Scientist: The target is a predicted CoA-binding protein from Bacillaceae, or possibly one domain of it: MVKHNSDQIKKLFTNTKTIAVVGLSDNPNRISYQVSRVMQSAGFKIIPVNPNIESALDEPAYATLYDIPESIEIVNVFRKSIFLKDIARATYNIGCPVLWAQQGVIDEELNCLYNDKLIVIMDTCIKLAYQQIGINRHN

The starting design is a 65-residue minibinder: SDYFYKYYLKKGRKRLIKLGYEKDLDEFSKEIERLYKSIKKVNDLEYVKNTLADMVDDFIDDLKA

In silico complex, binder last:
């Protein structure tokens, strides 16, 4: 797994307006909803990607990444690891530069497959990473 | 914390047995242990609890799909 230093993570968040969240639930008790609400409150636009819901966090949901009609800077993944290769392919195909898989979501071949094609972050909570960097942003 | 990990490991294994998924017990135990190793240093107990709880539900839901 490739590690990213704090300066790389800061730049990544600075360049991000919109996060597509694959596997975002509309149930406020689910961790995908809770994490995404924090990111939304921080000012990121959240686009739910989940074929089983109509909306979440007051945003309309899309069935697939390909259905999103706007550019995306991060694809954040709350899905089982077995789906991660397909989600990475879709992330690359829609021109999104970053794939960010949550804690417990790992595919050990992915860095090799997408070397120089995507920034791949795995097994890492986006909320916790942002909060660590966010201390520096509200100077 | 170790408490939430032990609780959800036990609860998840019991649910899998009750639902007839005994062959999936080893995979479940490996996945929840891997998740716990990733989150055990996190200093937010509600996040740790909810992440483990969601993993159990998601694992079982995937078997039913």

Where do they meet?

Colleague: The binder's helices 2 and 3 lie across a site with greasy patches at target I31, I106 and L128, polar Q103, acidic D123, and basic loop residues including R30 and K80. Every structure and change in binding here is computed, not measured. Each variant alters one binder residue and is compared with the incumbent, the best design so far.

Scientist: Does T51->N, in helix 3, weaken the interaction with the target?

Colleague: No, the predicted interaction tightens greatly, and this becomes the incumbent. Both side chains only graze target I31, so local contacts don't explain it. Elsewhere, binder R34, S38 and F59 gain contacts with target S81, Q103 and K80 respectively, while binder V42, D44 and Y47 lose some. The binder may be settling differently.

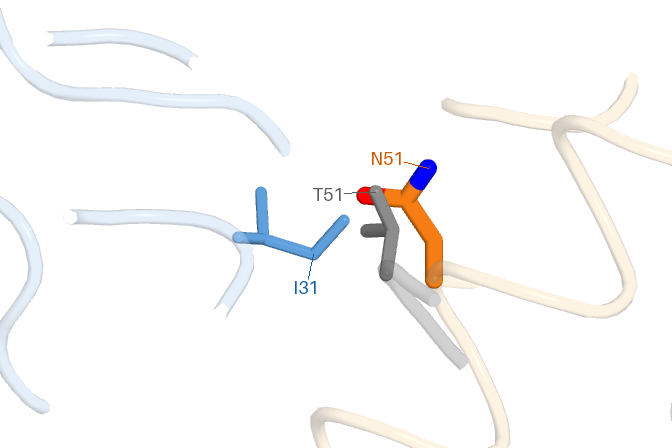
T51->N beside target I31, with the old side chain gray, the new one orange and target residues blue. Throughout, dashed lines are the polar contacts of just the one model drawn; the text goes by what most predictions agree on, which may be fewer bonds.

Scientist: Does L35->W, in helix 2, weaken or strengthen the association?

Colleague: It weakens it sharply in the prediction. The leucine rests against target Q103, whereas with tryptophan no reliable bound arrangement emerges. The large ring may not fit.

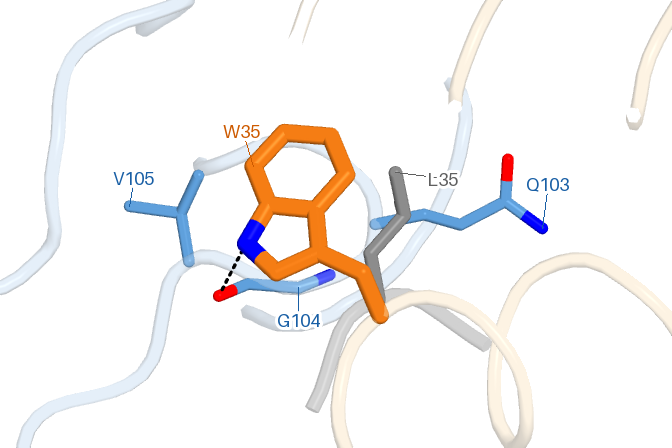
L35->W with target Q103, G104 and V105.

Scientist: What does E31->I, on the same helix, do to the binder's grip?

Colleague: The modelled grip is much weaker. The glutamate only brushes target S81 and G104, yet the isoleucine variant cannot be placed with confidence. Such light contacts don't explain so large a loss.

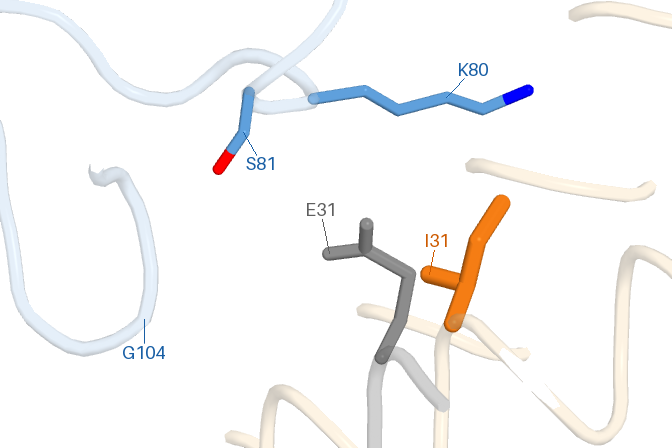
E31->I with target K80, S81 and G104.

Scientist: Does L35->V weaken the interaction?

Colleague: Yes, severely, by prediction. Leucine's packing against target Q103 gives way to an uncertain binding position. Valine is shorter and less suited to helices. Since tryptophan also fares badly, the position seems to need a particular shape as well as greasiness.

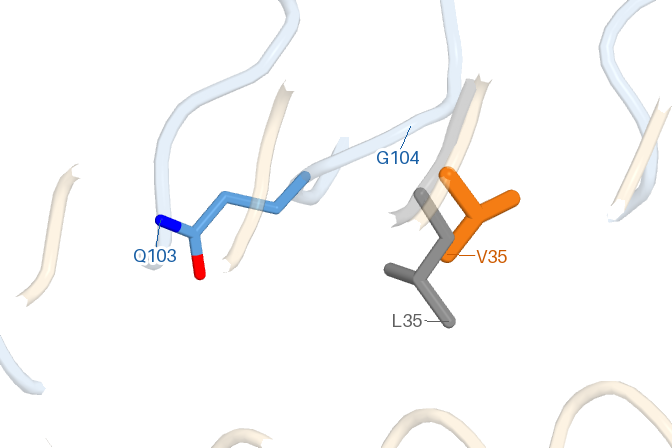
L35->V with target Q103 and G104.

Scientist: Does D54->S, in helix 3, weaken or strengthen the association?

Colleague: It is predicted to strengthen it, giving a new incumbent. Serine gives up aspartate's salt bridge to target R30 but packs against that residue, keeping both the packing on target I31 and the hydrogen bond to its backbone. Binder V42 regains target L128, and binder Y47 picks up target I31 and C125. A smaller polar group may let the helix sit more snugly.

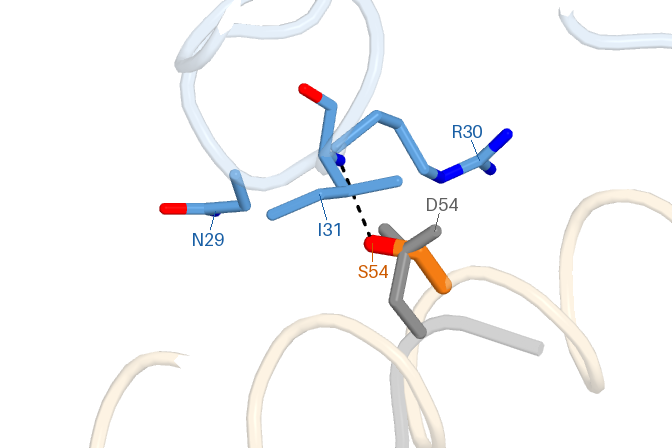
D54->S with target N29, R30 and I31.

Scientist: And is the grip weaker or stronger with E31->K?

Colleague: Far weaker, as computed. The glutamate lightly touches target S81 and G104, while lysine leaves no dependable model of the complex. Reversing the charge near target K80 could contribute, though that wouldn't explain the loss with neutral isoleucine.

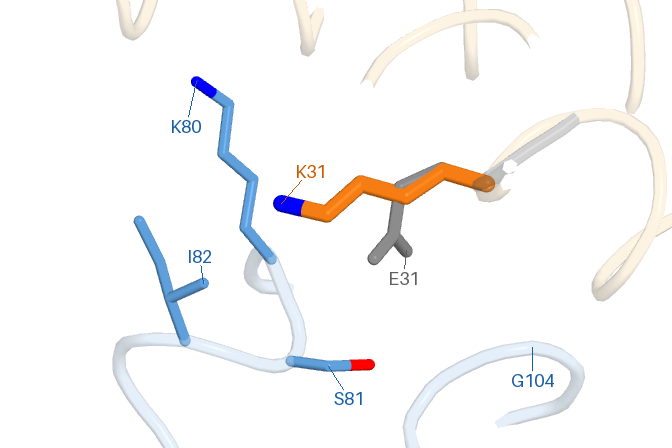
E31->K, laid onto the earlier design's pose, with target K80, S81, I82 and G104.

Scientist: Does E31->I weaken the interaction now that the incumbent carries S54?

Colleague: Yes, the predicted loss is again large. This time there is a bound model, in which isoleucine packs against target K80 instead of skimming S81 and G104. Binder S38 gains a hydrogen bond to target Q103 and binder D62 a salt bridge to target K80, but binder Y47 leaves target I31 and C125. New contacts need not mean a better design.

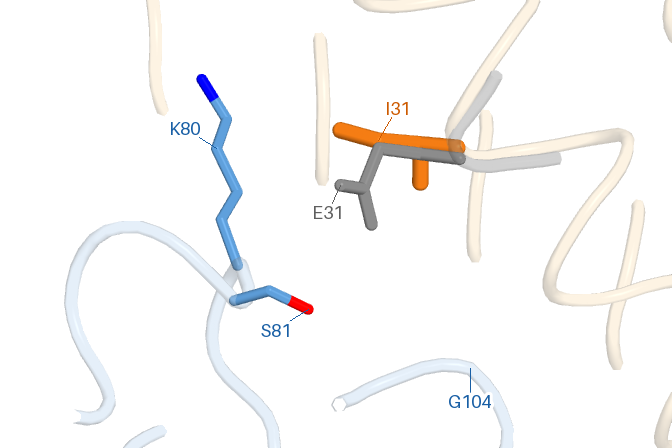
E31->I in the S54 design, with target K80, S81 and G104.

Scientist: Does E27->R, in helix 2, weaken or strengthen the association?

Colleague: It weakens the modelled association. The glutamate sits at the fringe of target K80 and I82. Arginine brings a positive charge close to that lysine, so repulsion is the likely cost.

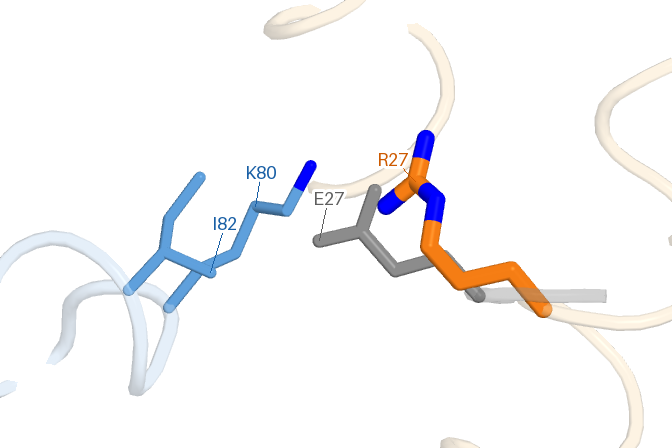
E27->R with target K80 and I82.

Scientist: How does S54->W affect the grip?

Colleague: It is expected to loosen it greatly. Serine nestles against target R30 and I31 and hydrogen-bonds to the I31 backbone, while tryptophan yields no trustworthy placement. Its ring can't easily mimic that bond, and the order of serine, aspartate, then tryptophan suggests a tight space.

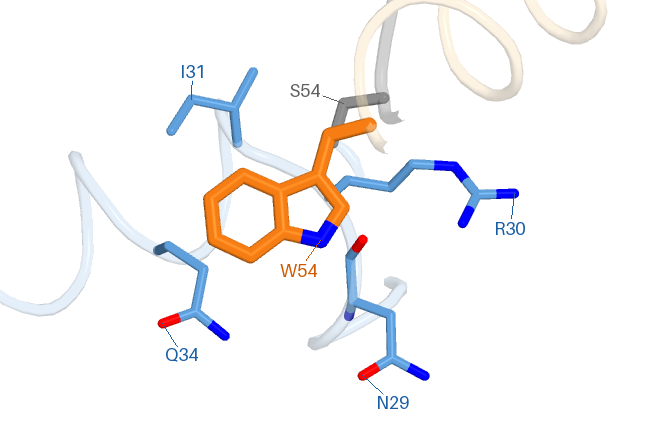
S54->W with target N29, R30, I31 and Q34.

Scientist: Does L35->E weaken the interaction?

Colleague: Yes, the prediction is far worse. Where leucine packs against target Q103, glutamate makes only glancing contact with Q103 and G104. Binder S38 loses its backbone hydrogen bond to target Q103, and binder V42 and Y47 come away from target L128 and I31 respectively. Leucine's fit seems to support the surrounding interface.

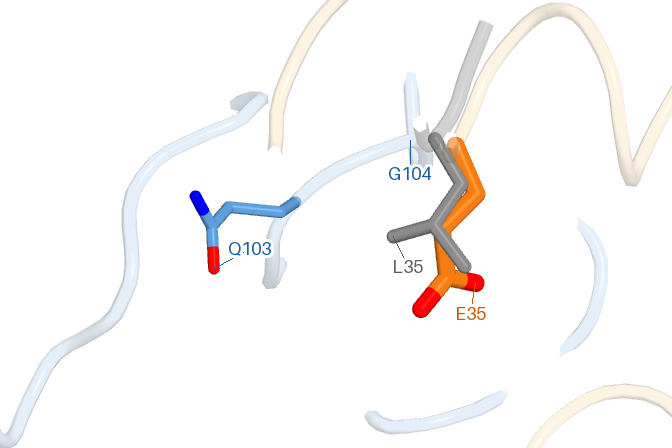
L35->E with target Q103 and G104.

Scientist: Does S38->Q, in helix 2, weaken or strengthen the association?

Colleague: It weakens it greatly in the model. Serine packs against target Q103, shares a backbone hydrogen bond with it, and hydrogen-bonds to target D123. Glutamine touches both and keeps the D123 bond, but the backbone bond disappears and binder Y47 loses target I31 and C125. The longer side chain may hold the helix away.

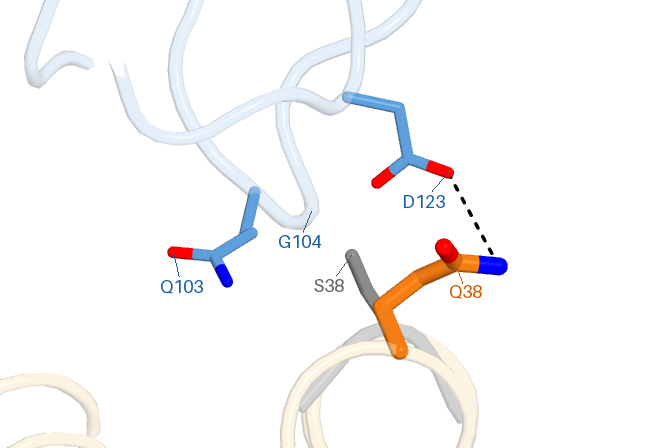
S38->Q with target Q103, G104 and D123.

Scientist: Is the grip weaker or stronger with E31->R?

Colleague: Much weaker, by prediction. Glutamate's faint contacts with target S81 and G104 give way to no convincing complex. Isoleucine, lysine and arginine all remove an acid near a basic target loop, which may be the shared problem, although the contacts don't establish it.

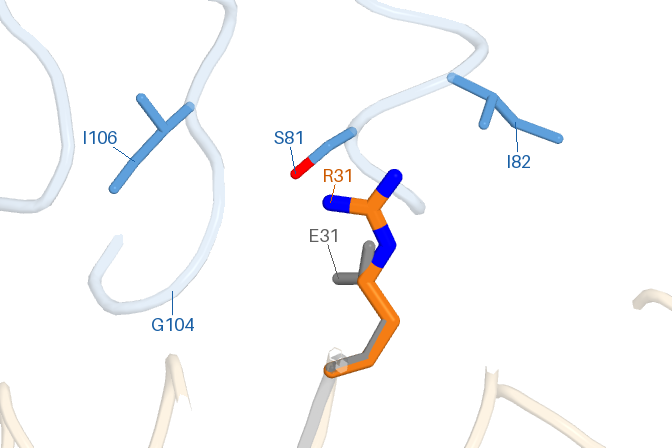
E31->R, laid onto the earlier design's pose, with target S81, I82, G104 and I106.

Scientist: Does S38->D weaken the interaction?

Colleague: Yes, computed binding falls steeply. Serine hydrogen-bonds with target Q103 and D123, while the aspartate variant has no settled position. Aspartate is larger, normally cannot donate a hydrogen bond as serine's hydroxyl does, and would probably repel target D123.

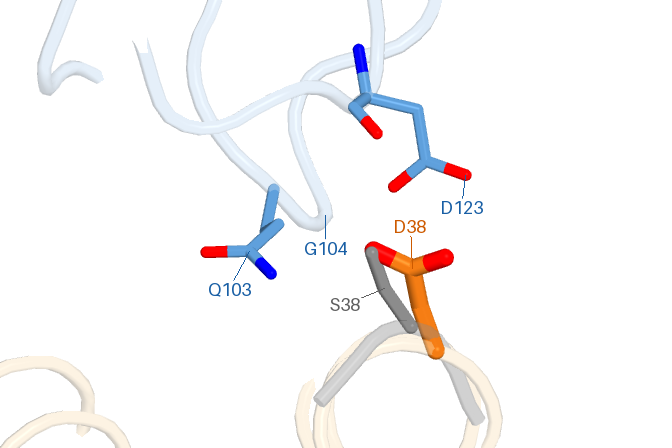
S38->D with target Q103, G104 and D123.

Scientist: Does S38->Y weaken or strengthen the association?

Colleague: The predicted association is far weaker. No credible arrangement replaces serine's fit against target Q103 and D123. Tyrosine keeps a hydroxyl, but at the end of a bulky ring. Every replacement here is bigger than serine, which points to limited room.

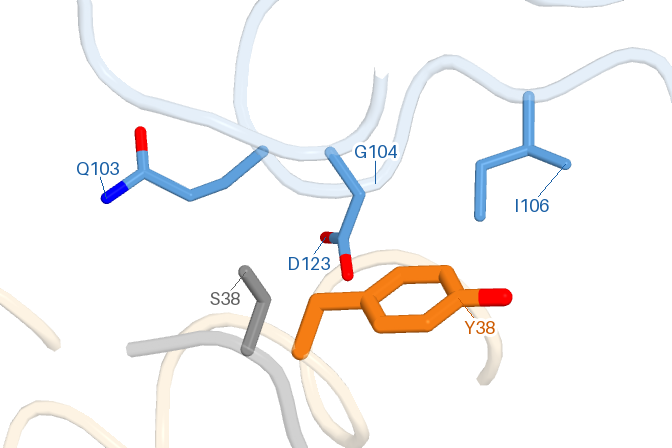
S38->Y with target Q103, G104, I106 and D123.

Scientist: What does S29->D, in helix 2, do to the grip?

Colleague: It strengthens the modelled grip, and this variant becomes the incumbent. Neither side chain has a lasting contact with the target, so any effect is presumably indirect, perhaps through overall charge. Binder E27 now packs against target K80, binder D62 forms a salt bridge with that lysine, and binder S38 adds a hydrogen bond to target Q103. Binder V42 loses target L128, and binder Y47 loses target I31 and C125, so those contacts appear dispensable.

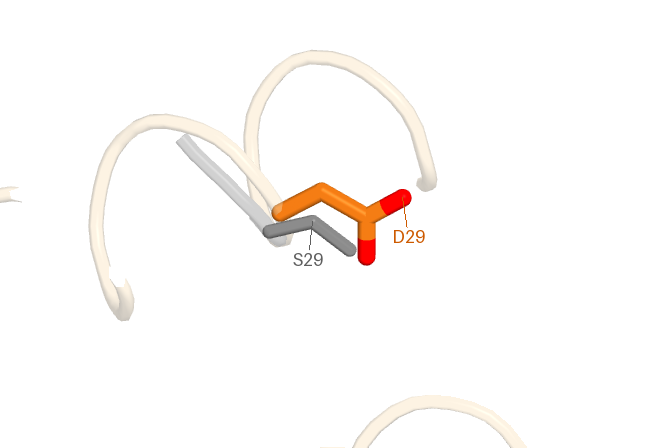
S29->D, with no target residue close enough to be drawn.

Scientist: Does I39->V, in helix 2, weaken the interaction?

Colleague: No, the predicted interaction is essentially unaffected, and the incumbent stays. Both side chains pack against target Q103, so isoleucine's extra carbon seems to add little.

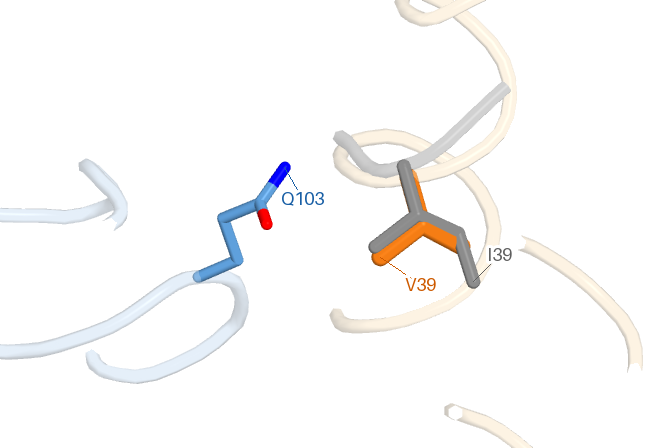
I39->V with target Q103.

Scientist: Does Y47->T, in helix 3, weaken or strengthen the association?

Colleague: It is predicted to weaken it. Tyrosine hydrogen-bonds to target Q103 and lies against both Q103 and L128. Threonine makes no persistent contact, probably because it is too short, and binder S38 also loses a hydrogen bond to target Q103.

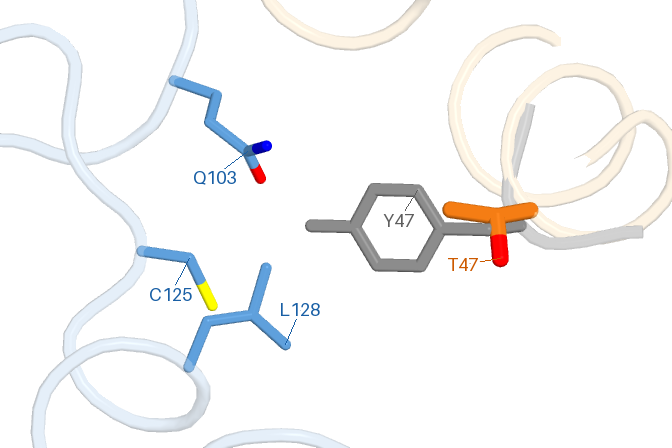
Y47->T with target Q103, C125 and L128.

Scientist: Which design comes out best?

Colleague: The one carrying T51->N, D54->S and S29->D. It has a confidently modelled interface and is predicted to bind far better than the starting design: SDYFYKYYLKKGRKRLIKLGYEKDLDEFDKEIERLYKSIKKVNDLEYVKNNLASMVDDFIDDLKA

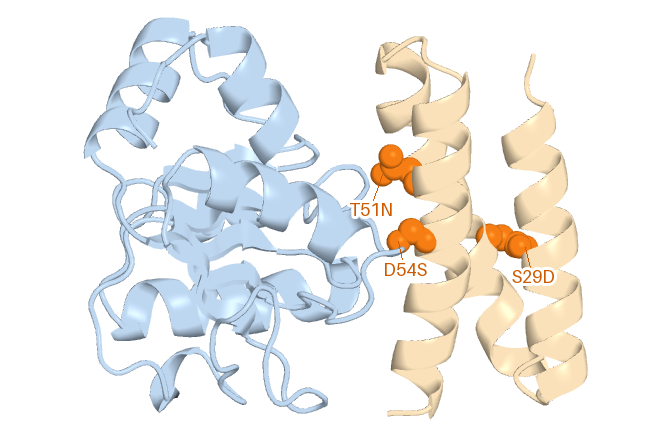
The whole final complex, with the target pale blue, the binder pale orange and the side chains that differ from the start as orange spheres.

Scientist: So what does this target want from a binder?

Colleague: The predictions favor a close fit around target Q103. That means leucine at binder 35, a small serine at 38 that also bonds to target D123, isoleucine or valine at 39, and a tyrosine at 47 that also reaches target L128. Nearby, binder R34 hydrogen-bonds to target S81 and lies against G104 and I106. At target I31, they favor compact polar side chains: asparagine at binder 51 and serine at 54.

Acids suit the target's basic loops. In the best design, binder D57, D58 and D61 pair with target R30, binder D62 with target R79 and K80, and binder E27 with K80, against which binder F59 also packs. Glutamate at binder 31 and aspartate at 29 are favored too, despite little or no direct contact.

The models argue against enlarging binder 38, putting a bulky ring at 54, shortening 47, placing a positive charge at 27, and replacing L35 or E31 with any of the side chains tried.